The target is a CopG family transcriptional regulator from Desulfovibrio, and the sequence used may be a single domain of it. Its binding site is a largely hydrophobic face formed mainly by β-strands.

Target sequence: MDKRMGVVSVIVGNRQQDAGMVNDIISRHGELVLARMGVPCRDRGVSVIALIIEATTNEVGSLTGQLGSLPSVRVKSSLV

Starting nanobody: QVQLQESGGGLVQAGGSLRLSCAASGRTSSIVVFAWFRQTPGKEREFVAAIILEIEISLYADSVKGRLTISRGNAKNTVSLQMNVLKPDDTAVYYCAAALRRPGANRDYWGQGTQVTVSS

Computed backbone of the complex, before any changes:
Amino acid sequence: MDKRMGVVSVIVGNRQQDAGMVNDIISRHGELVLARMGVPCRDRGVSVIALIIEATTNEVGSLTGQLGSLPSVRVKSSLV
Amino acid sequence: QVQLQESGGGLVQAGGSLRLSCAASGRTSSIVVFAWFRQTPGKEREFVAAIILEIEISLYADSVKGRLTISRGNAKNTVSLQMNVLKPDDTAVYYCAAALRRPGANRDYWGQGTQVTVSS
């Protein structure tokens, strides 16, 4: 059991294009997510989501890899 | 509901230190995470630090590790961000955020922000 605590920052550059899939990917990994903080985007372009997670390295890789595959999405992670 | 109030911002010379504080009021018993974000004009808000209250585990963005420290404040329902060895790049509005327990838990709360300005 190699679960670690961490944060995944998700930067969505084109919300209109990618937000639906971003939310879907996060939902499919919902068991990993202890807390989600999303900044409501006041313009139409960019939103930032912080996910507080408890996950193995492989689970983090799955989440970040799927999110990062989206055209306007950048992902940063940090594990404790 | 939950209200968050930041304090402690200001002007400081490069290499200096500041301590930010965030106080939560209202229905605070369901808060499980406090976090700090920052934003410079024209850029998206970026994650800085978080603390998971029950276990007091702290998480940091790579850009601030070793310089910034999040901790619980002395007063109940407060969190602090100790900021050391400040650089001009740390100039931003710093926002406190709080996340509630998971069931019904996609609610998050934000303060109005406090300005930190680091001069060279």

No binding measurements are used here; every structure and effect is a prediction. Numbering is sequential along each chain rather than by an antibody scheme.

Initially, the binder's CDR2 covers target Met5 and Ile52, while CDR1 and CDR3 meet at target Met37. Framework residues reach target Val7, Val39 and Ala50. Each variant is compared with the parent sequence, the best design up to that point.

## Variant 1

Together, S58T in CDR2 and R102F and D108M in CDR3 are predicted to weaken binding. In the parent, binder Asp108 rests on target Met37 and hydrogen-bonds to the Gly38 backbone, while the other two residues only graze the target. Methionine cannot make that side-chain bond, but the variant's pose is too uncertain to establish a cause.

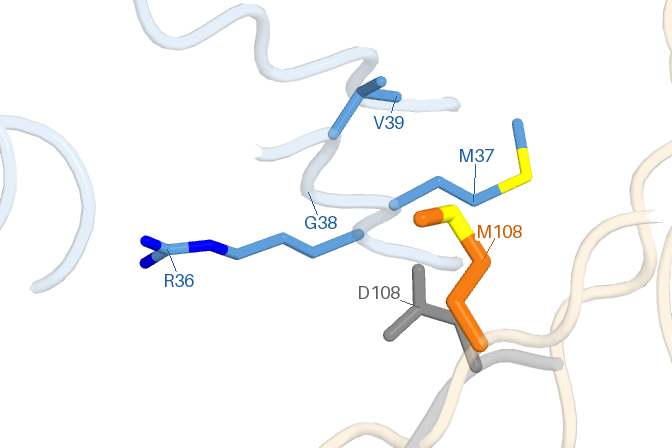
D108M near target Arg36, Met37, Gly38 and Val39, with the old side chain gray, the new one orange and target residues blue. Only one of the repeated predictions is pictured each time, with dashes for its possible hydrogen bonds; the discussion ignores those that don't recur across predictions.

## Variant 2

The predicted effect of L59N in CDR2 with A97I and A99I in CDR3 is negative. Binder Leu59 normally lies against target Met5, Gly6, Ile52 and Val80, and both alanines sit by Met37. A polar residue on that greasy patch could be costly, as could crowding at Met37, though no reliable pose emerges.

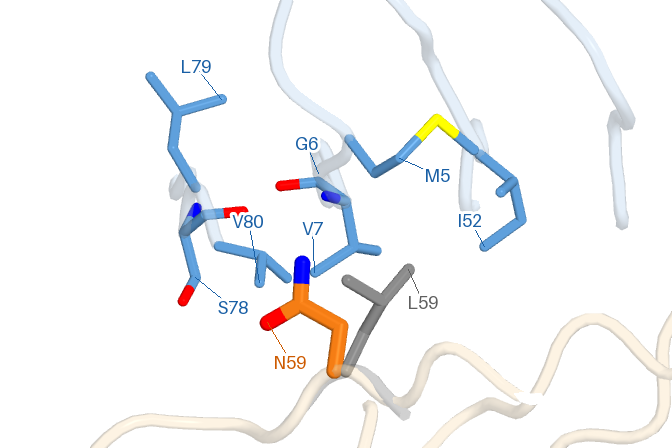
L59N by target Met5, Val7, Ile52 and Val80, with the variant laid onto the parent's pose.

## Variant 3

V32I, I55N and R101N, one in each CDR, are predicted to strengthen binding greatly. Binder Ile32 now brushes target Leu34 and Ala35, while neither asparagine makes a lasting contact. In the framework, Phe37 gains target Met37 and Phe47 gains Ala50, although Glu44 loses its salt bridge to target Arg74 and CDR2's Leu59 leaves Val80. Better framework seating may explain the gain, which cannot be assigned to one mutation. All three are carried forward.

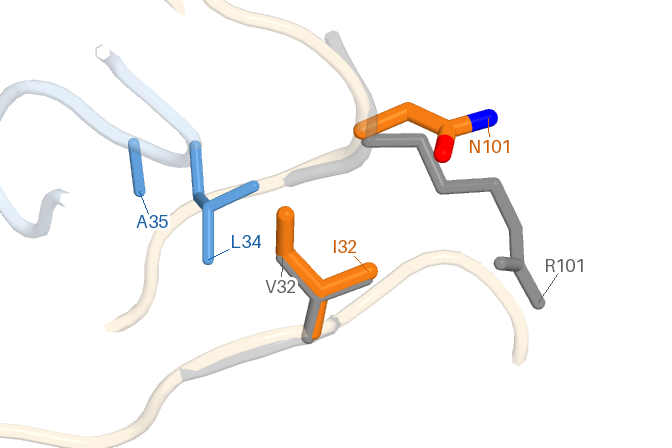
V32I and R101N, shown with target Leu34 and Ala35.

## Variant 4

Placing A97Y, A99W and R102F in CDR3 has a strongly negative predicted effect. The parent's Ala99 contacts target Met37, Ala97 just reaches it, and Arg102 has no stable partner. Two large rings may not fit where methyl groups sat, but the variant cannot be placed with confidence.

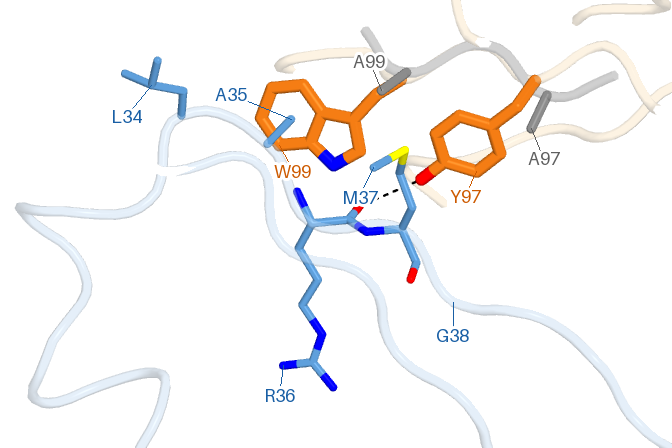
A99W and A97Y beside the target stretch from Leu34 to Gly38.

## Variant 5

For I52V and E54R in CDR2 with R102Y in CDR3, the predicted effect is positive. Binder Val52 keeps target Met5 but loses target Ile52. Binder Arg54 forms a salt bridge with target Glu54, replacing a like charge with an opposite one. Previously unengaged, position 102 now lies against target Ile26, Gly30, Val33, Ala35 and Arg36, with a backbone hydrogen bond to Leu34. Binder Ile32 also settles on target Ala35, and Leu59 regains Val80. Any of these changes could contribute, and the variant becomes the parent sequence.

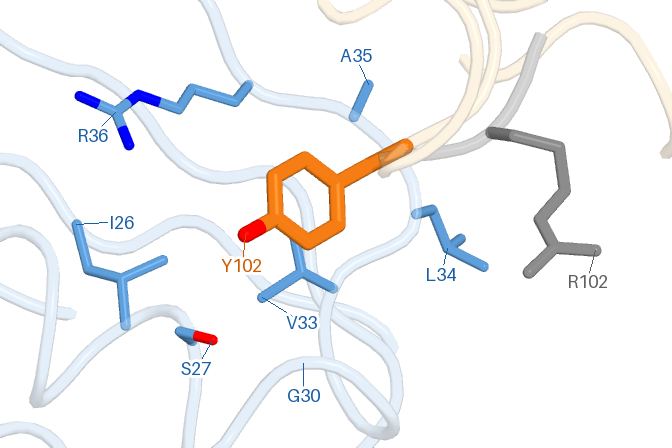
R102Y with target Ile26, Gly30 and Val33 through Arg36.

## Variant 6

V33W, R54Y and Y102H are predicted to weaken binding sharply. In CDR1, binder Trp33 adds target Met37 to the valine's contacts with Ala35 and Ile52, but binder Ala35 and Ala99 lose Met37, suggesting that the ring displaces them. Tyr54 gives up the salt bridge and His102 disengages, so the cause remains unresolved.

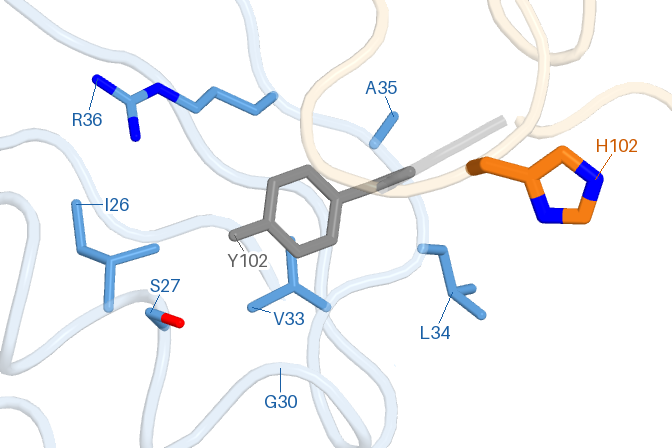
Y102H with target Ile26, Gly30 and Val33 through Arg36.

## Variant 7

Combining V33L, R54K and D108M gives a large negative predicted effect. Binder Leu33 shifts from target Ala35 to Met37, and Ala99 again loses Met37. Lys54 fails to hold the salt bridge despite its charge, and Met108 drops the hydrogen bond to target Gly38. New bonds to target Ser78 and Arg36 apparently do not compensate.

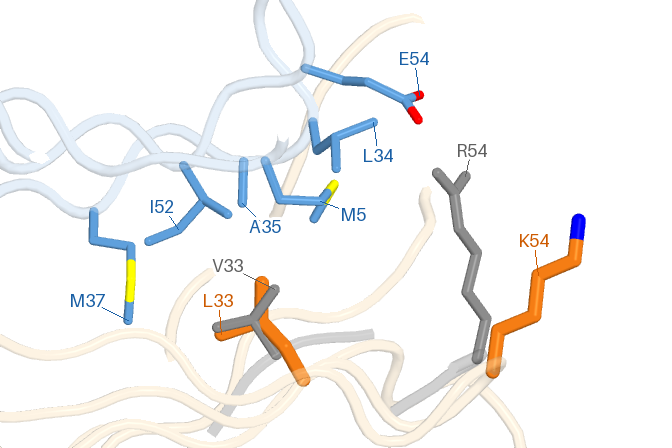
V33L and R54K near target Ala35, Met37, Ile52 and Glu54.

## Variant 8

With V33Y in CDR1 and I57L and S58W in CDR2, binding is predicted to weaken considerably. In the parent, binder Val33 meets target Ala35 and Ile52, Ile57 covers Met5, and Ser58 skims Val80. No trustworthy pose results, but this third setback involving a larger residue at 33 hints at limited room there.

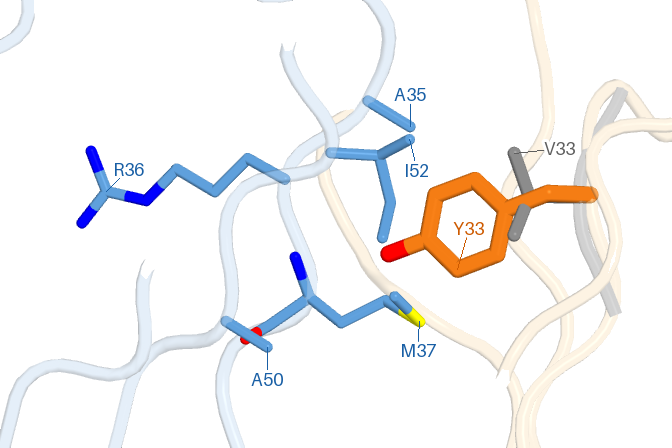
V33Y by target Ala35, Met37 and Ile52, with the variant laid onto the parent's pose.

## Variant 9

R54S, L100T and N106Q leave predicted binding essentially unchanged. Binder Ser54 loses the salt bridge, and Thr100 loses a faint contact with target Leu34 and Ala35. In CDR3, the longer Gln106 reaches target Ala35 and hydrogen-bonds to the Arg36 backbone. Either gains offset losses or the salt bridge matters little. The parent stays.

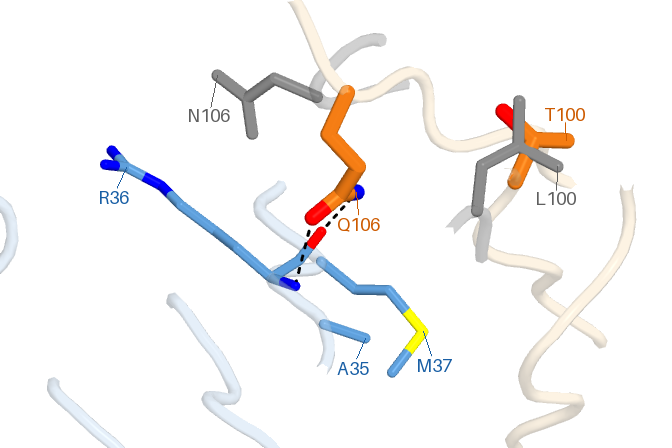
N106Q and L100T near target Ala35, Arg36 and Met37.

## Variant 10

The predicted effect of R54K, L59F and L100I is strongly negative. Binder Phe59 touches the same target residues as leucine (Met5, Gly6, Val7, Ile52 and Val80), but nearby Ile57 comes off Met5. Lys54 and Ile100 hold no contacts. The ring may disturb CDR2 packing, although its effect is not isolated.

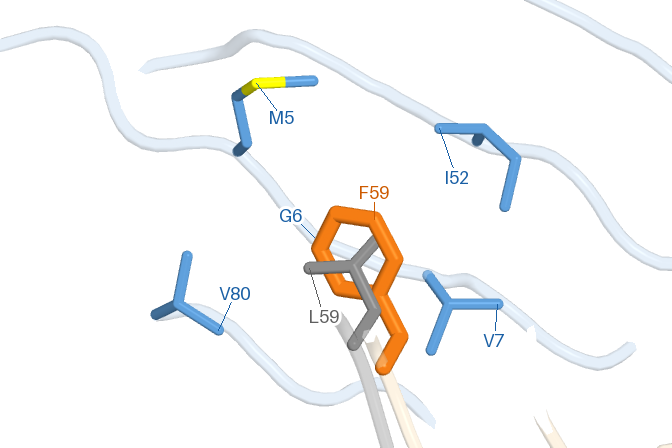
L59F against target Met5, Gly6, Val7, Ile52 and Val80.

## Variant 11

L100I alone is predicted to be neutral. Leucine only skirts target Leu34 and Ala35, and isoleucine makes no steady contact. This binder position appears peripheral, which points to R54K or L59F as the source of the previous loss.

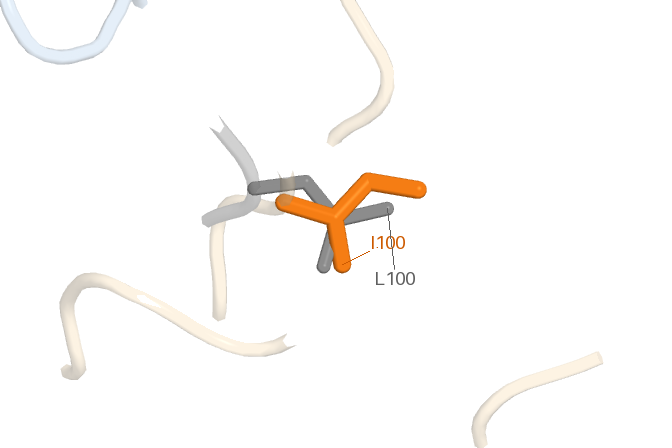
L100I, with no target residue close enough to draw.

## Variant 12

A35I in CDR1, S58N in CDR2 and A97V in CDR3 are predicted to weaken binding substantially. Binder Ile35 retains target Met37, Val97 now presses on it, and Asn58 remains at the edge of Val80. Only Leu59's contact with target Val7 is lost. The contacts explain little, though branched side chains may crowd Met37.

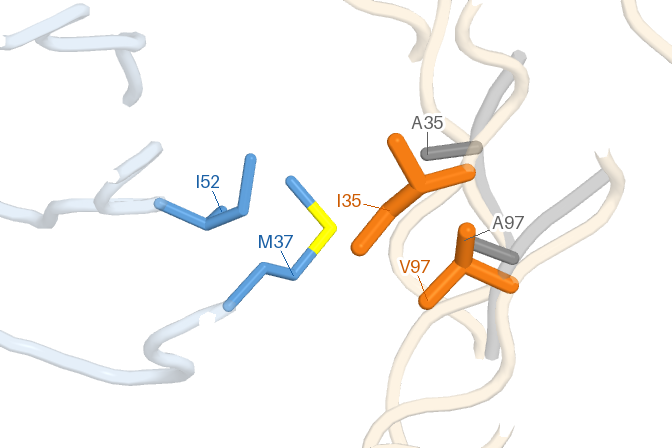
A35I and A97V beside target Met37 and Ile52.

## Variant 13

Y102A has no appreciable predicted effect. The binder loses the tyrosine's entire patch, from target Ile26 to Arg36, while Asn106 moves onto Arg36. That extensive contact seems dispensable, so the gain in variant 5 may owe more to I52V or E54R.

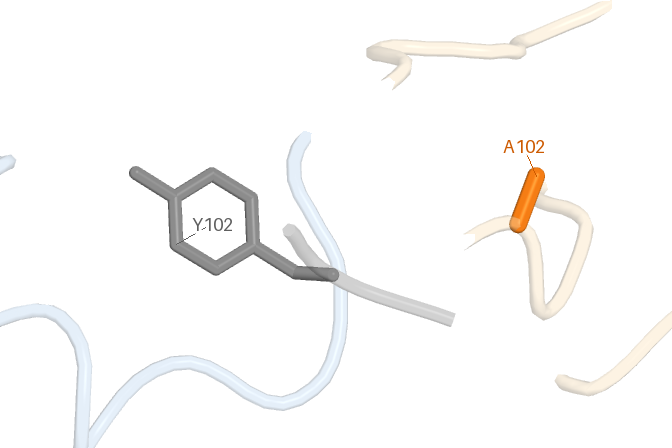
Y102A, with the old binder laid onto the new pose and no target residue close enough to draw.

## Variant 14

On its own, L59Y is predicted to weaken binding severely. Binder Tyr59 keeps most of leucine's partners but loses target Ile52. Binder Val52 also leaves Met5, Ile32 leaves Ala35, and the Arg54 salt bridge breaks. Together with the phenylalanine variant, this suggests that an aromatic ring here unsettles CDR2.

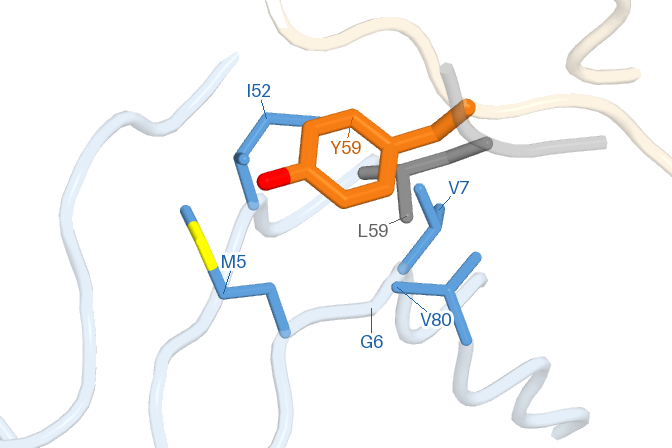
L59Y against target Met5, Gly6, Val7, Ile52 and Val80.

## Variant 15

The predicted effect of Y102H is negligible. Like alanine, histidine gives up the tyrosine's target contacts. The loss in variant 6 therefore more likely comes from V33W, R54Y or both.

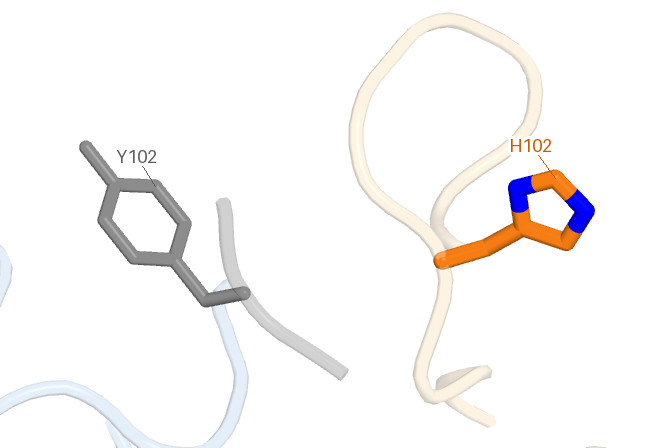
Y102H, with the old binder laid onto the new pose and no target residue close enough to draw.

## Variant 16

D108S is predicted to strengthen binding. Binder Ser108 stays against target Met37 but lacks aspartate's hydrogen bond to Gly38. The contacts alone do not explain the gain; a small neutral group may be cheaper to bury beside methionine than a carboxylate. This mutation joins the parent sequence.

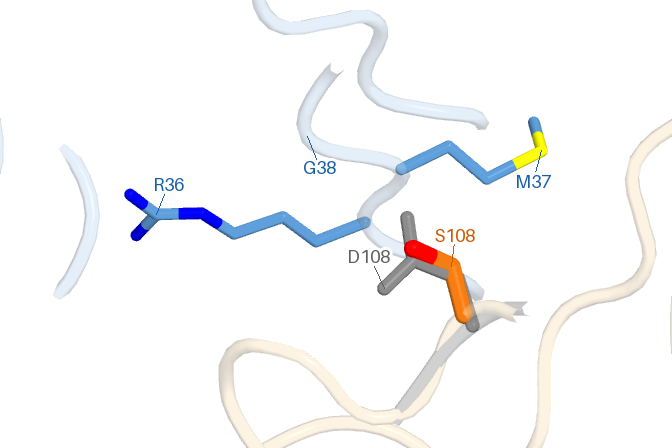
D108S beside target Arg36, Met37 and Gly38.

## Variant 17

Y102D makes little difference to predicted binding. In the current parent, binder Tyr102 lies on target Val33, Ala35 and Arg36, whereas aspartate holds none of them. The position evidently tolerates even a negative charge, and tyrosine is retained.

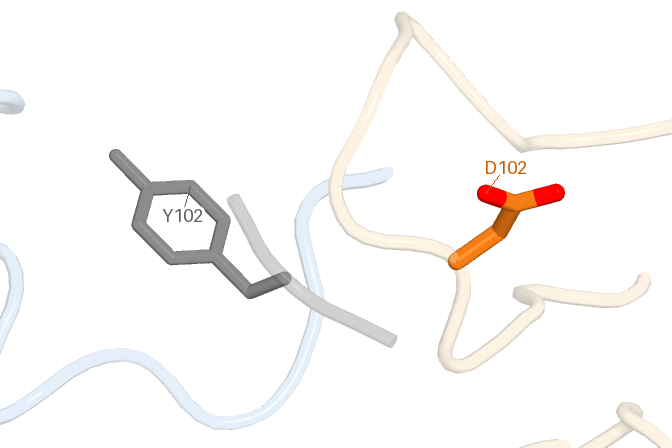
Y102D, with the old binder laid onto the new pose and no target residue close enough to draw.

## Variant 18

For S108R, the predicted effect is large and negative. Binder Arg108 still meets target Met37, but framework Trp110 loses its packing and hydrogen bond with target Gly38. A long, charged side chain probably disrupts this close fit, consistent with serine outperforming aspartate.

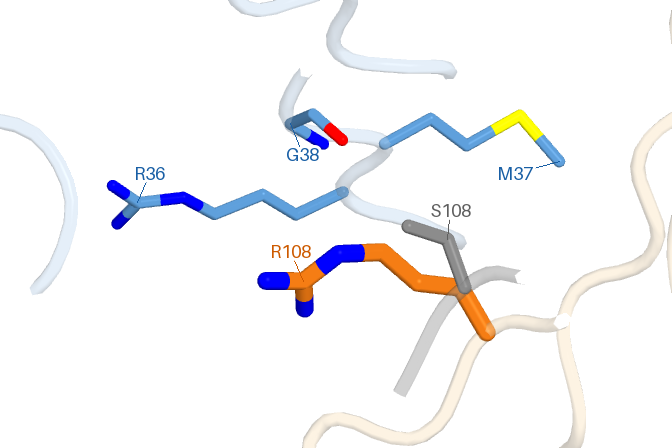
S108R beside target Arg36, Met37 and Gly38.

## What the target wants

The best design is variant 16, carrying V32I, I52V, E54R, I55N, R101N, R102Y and D108S. Its interface is modelled confidently, and it is predicted to bind far more strongly than the starting nanobody.

Final sequence: QVQLQESGGGLVQAGGSLRLSCAASGRTSSIIVFAWFRQTPGKEREFVAAIVLRNEISLYADSVKGRLTISRGNAKNTVSLQMNVLKPDDTAVYYCAAALNYPGANRSYWGQGTQVTVSS

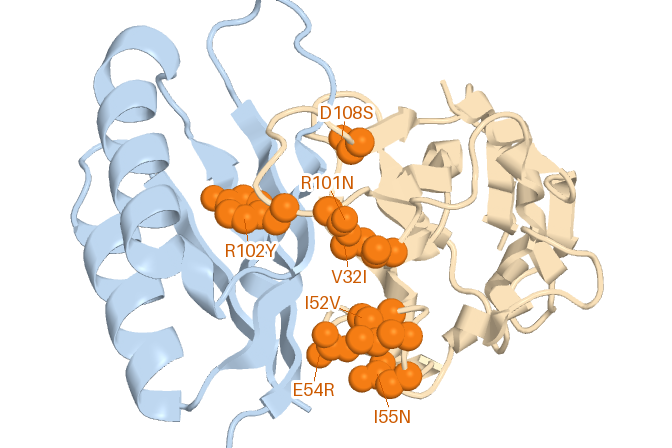
The final complex, with the target pale blue, the binder pale orange and side chains that differ from the start as orange spheres.

The predictions favor compact side chains around target Met37: alanine at binder positions 35, 97 and 99, and valine at 33 against target Ala35 and Ile52. Every variant enlarging these fares worse, though always alongside other mutations. The evidence is more direct at binder 108, where small, neutral serine beats both aspartate and arginine. Nearby, framework Phe37 and Trp110 cover target Met37 and Val39, with Trp110 also bonding to the Gly38 backbone.

At the patch around target Met5, the predictions favor aliphatic residues: binder Val52, Ile57 and especially Leu59, which also reaches target Ile52 and Val80. Avoid tyrosine at 59, and treat phenylalanine and asparagine there as suspect.

Arginine at binder 54 complements target Glu54, although a serine-containing variant does about as well without the salt bridge. Binder 100 appears permissive, and 102 accepts very different residues despite tyrosine's broad contact. Overall, the predictions favor preserving the close fit around target Met5 and Met37 over adding bulk there or contacts at the rim.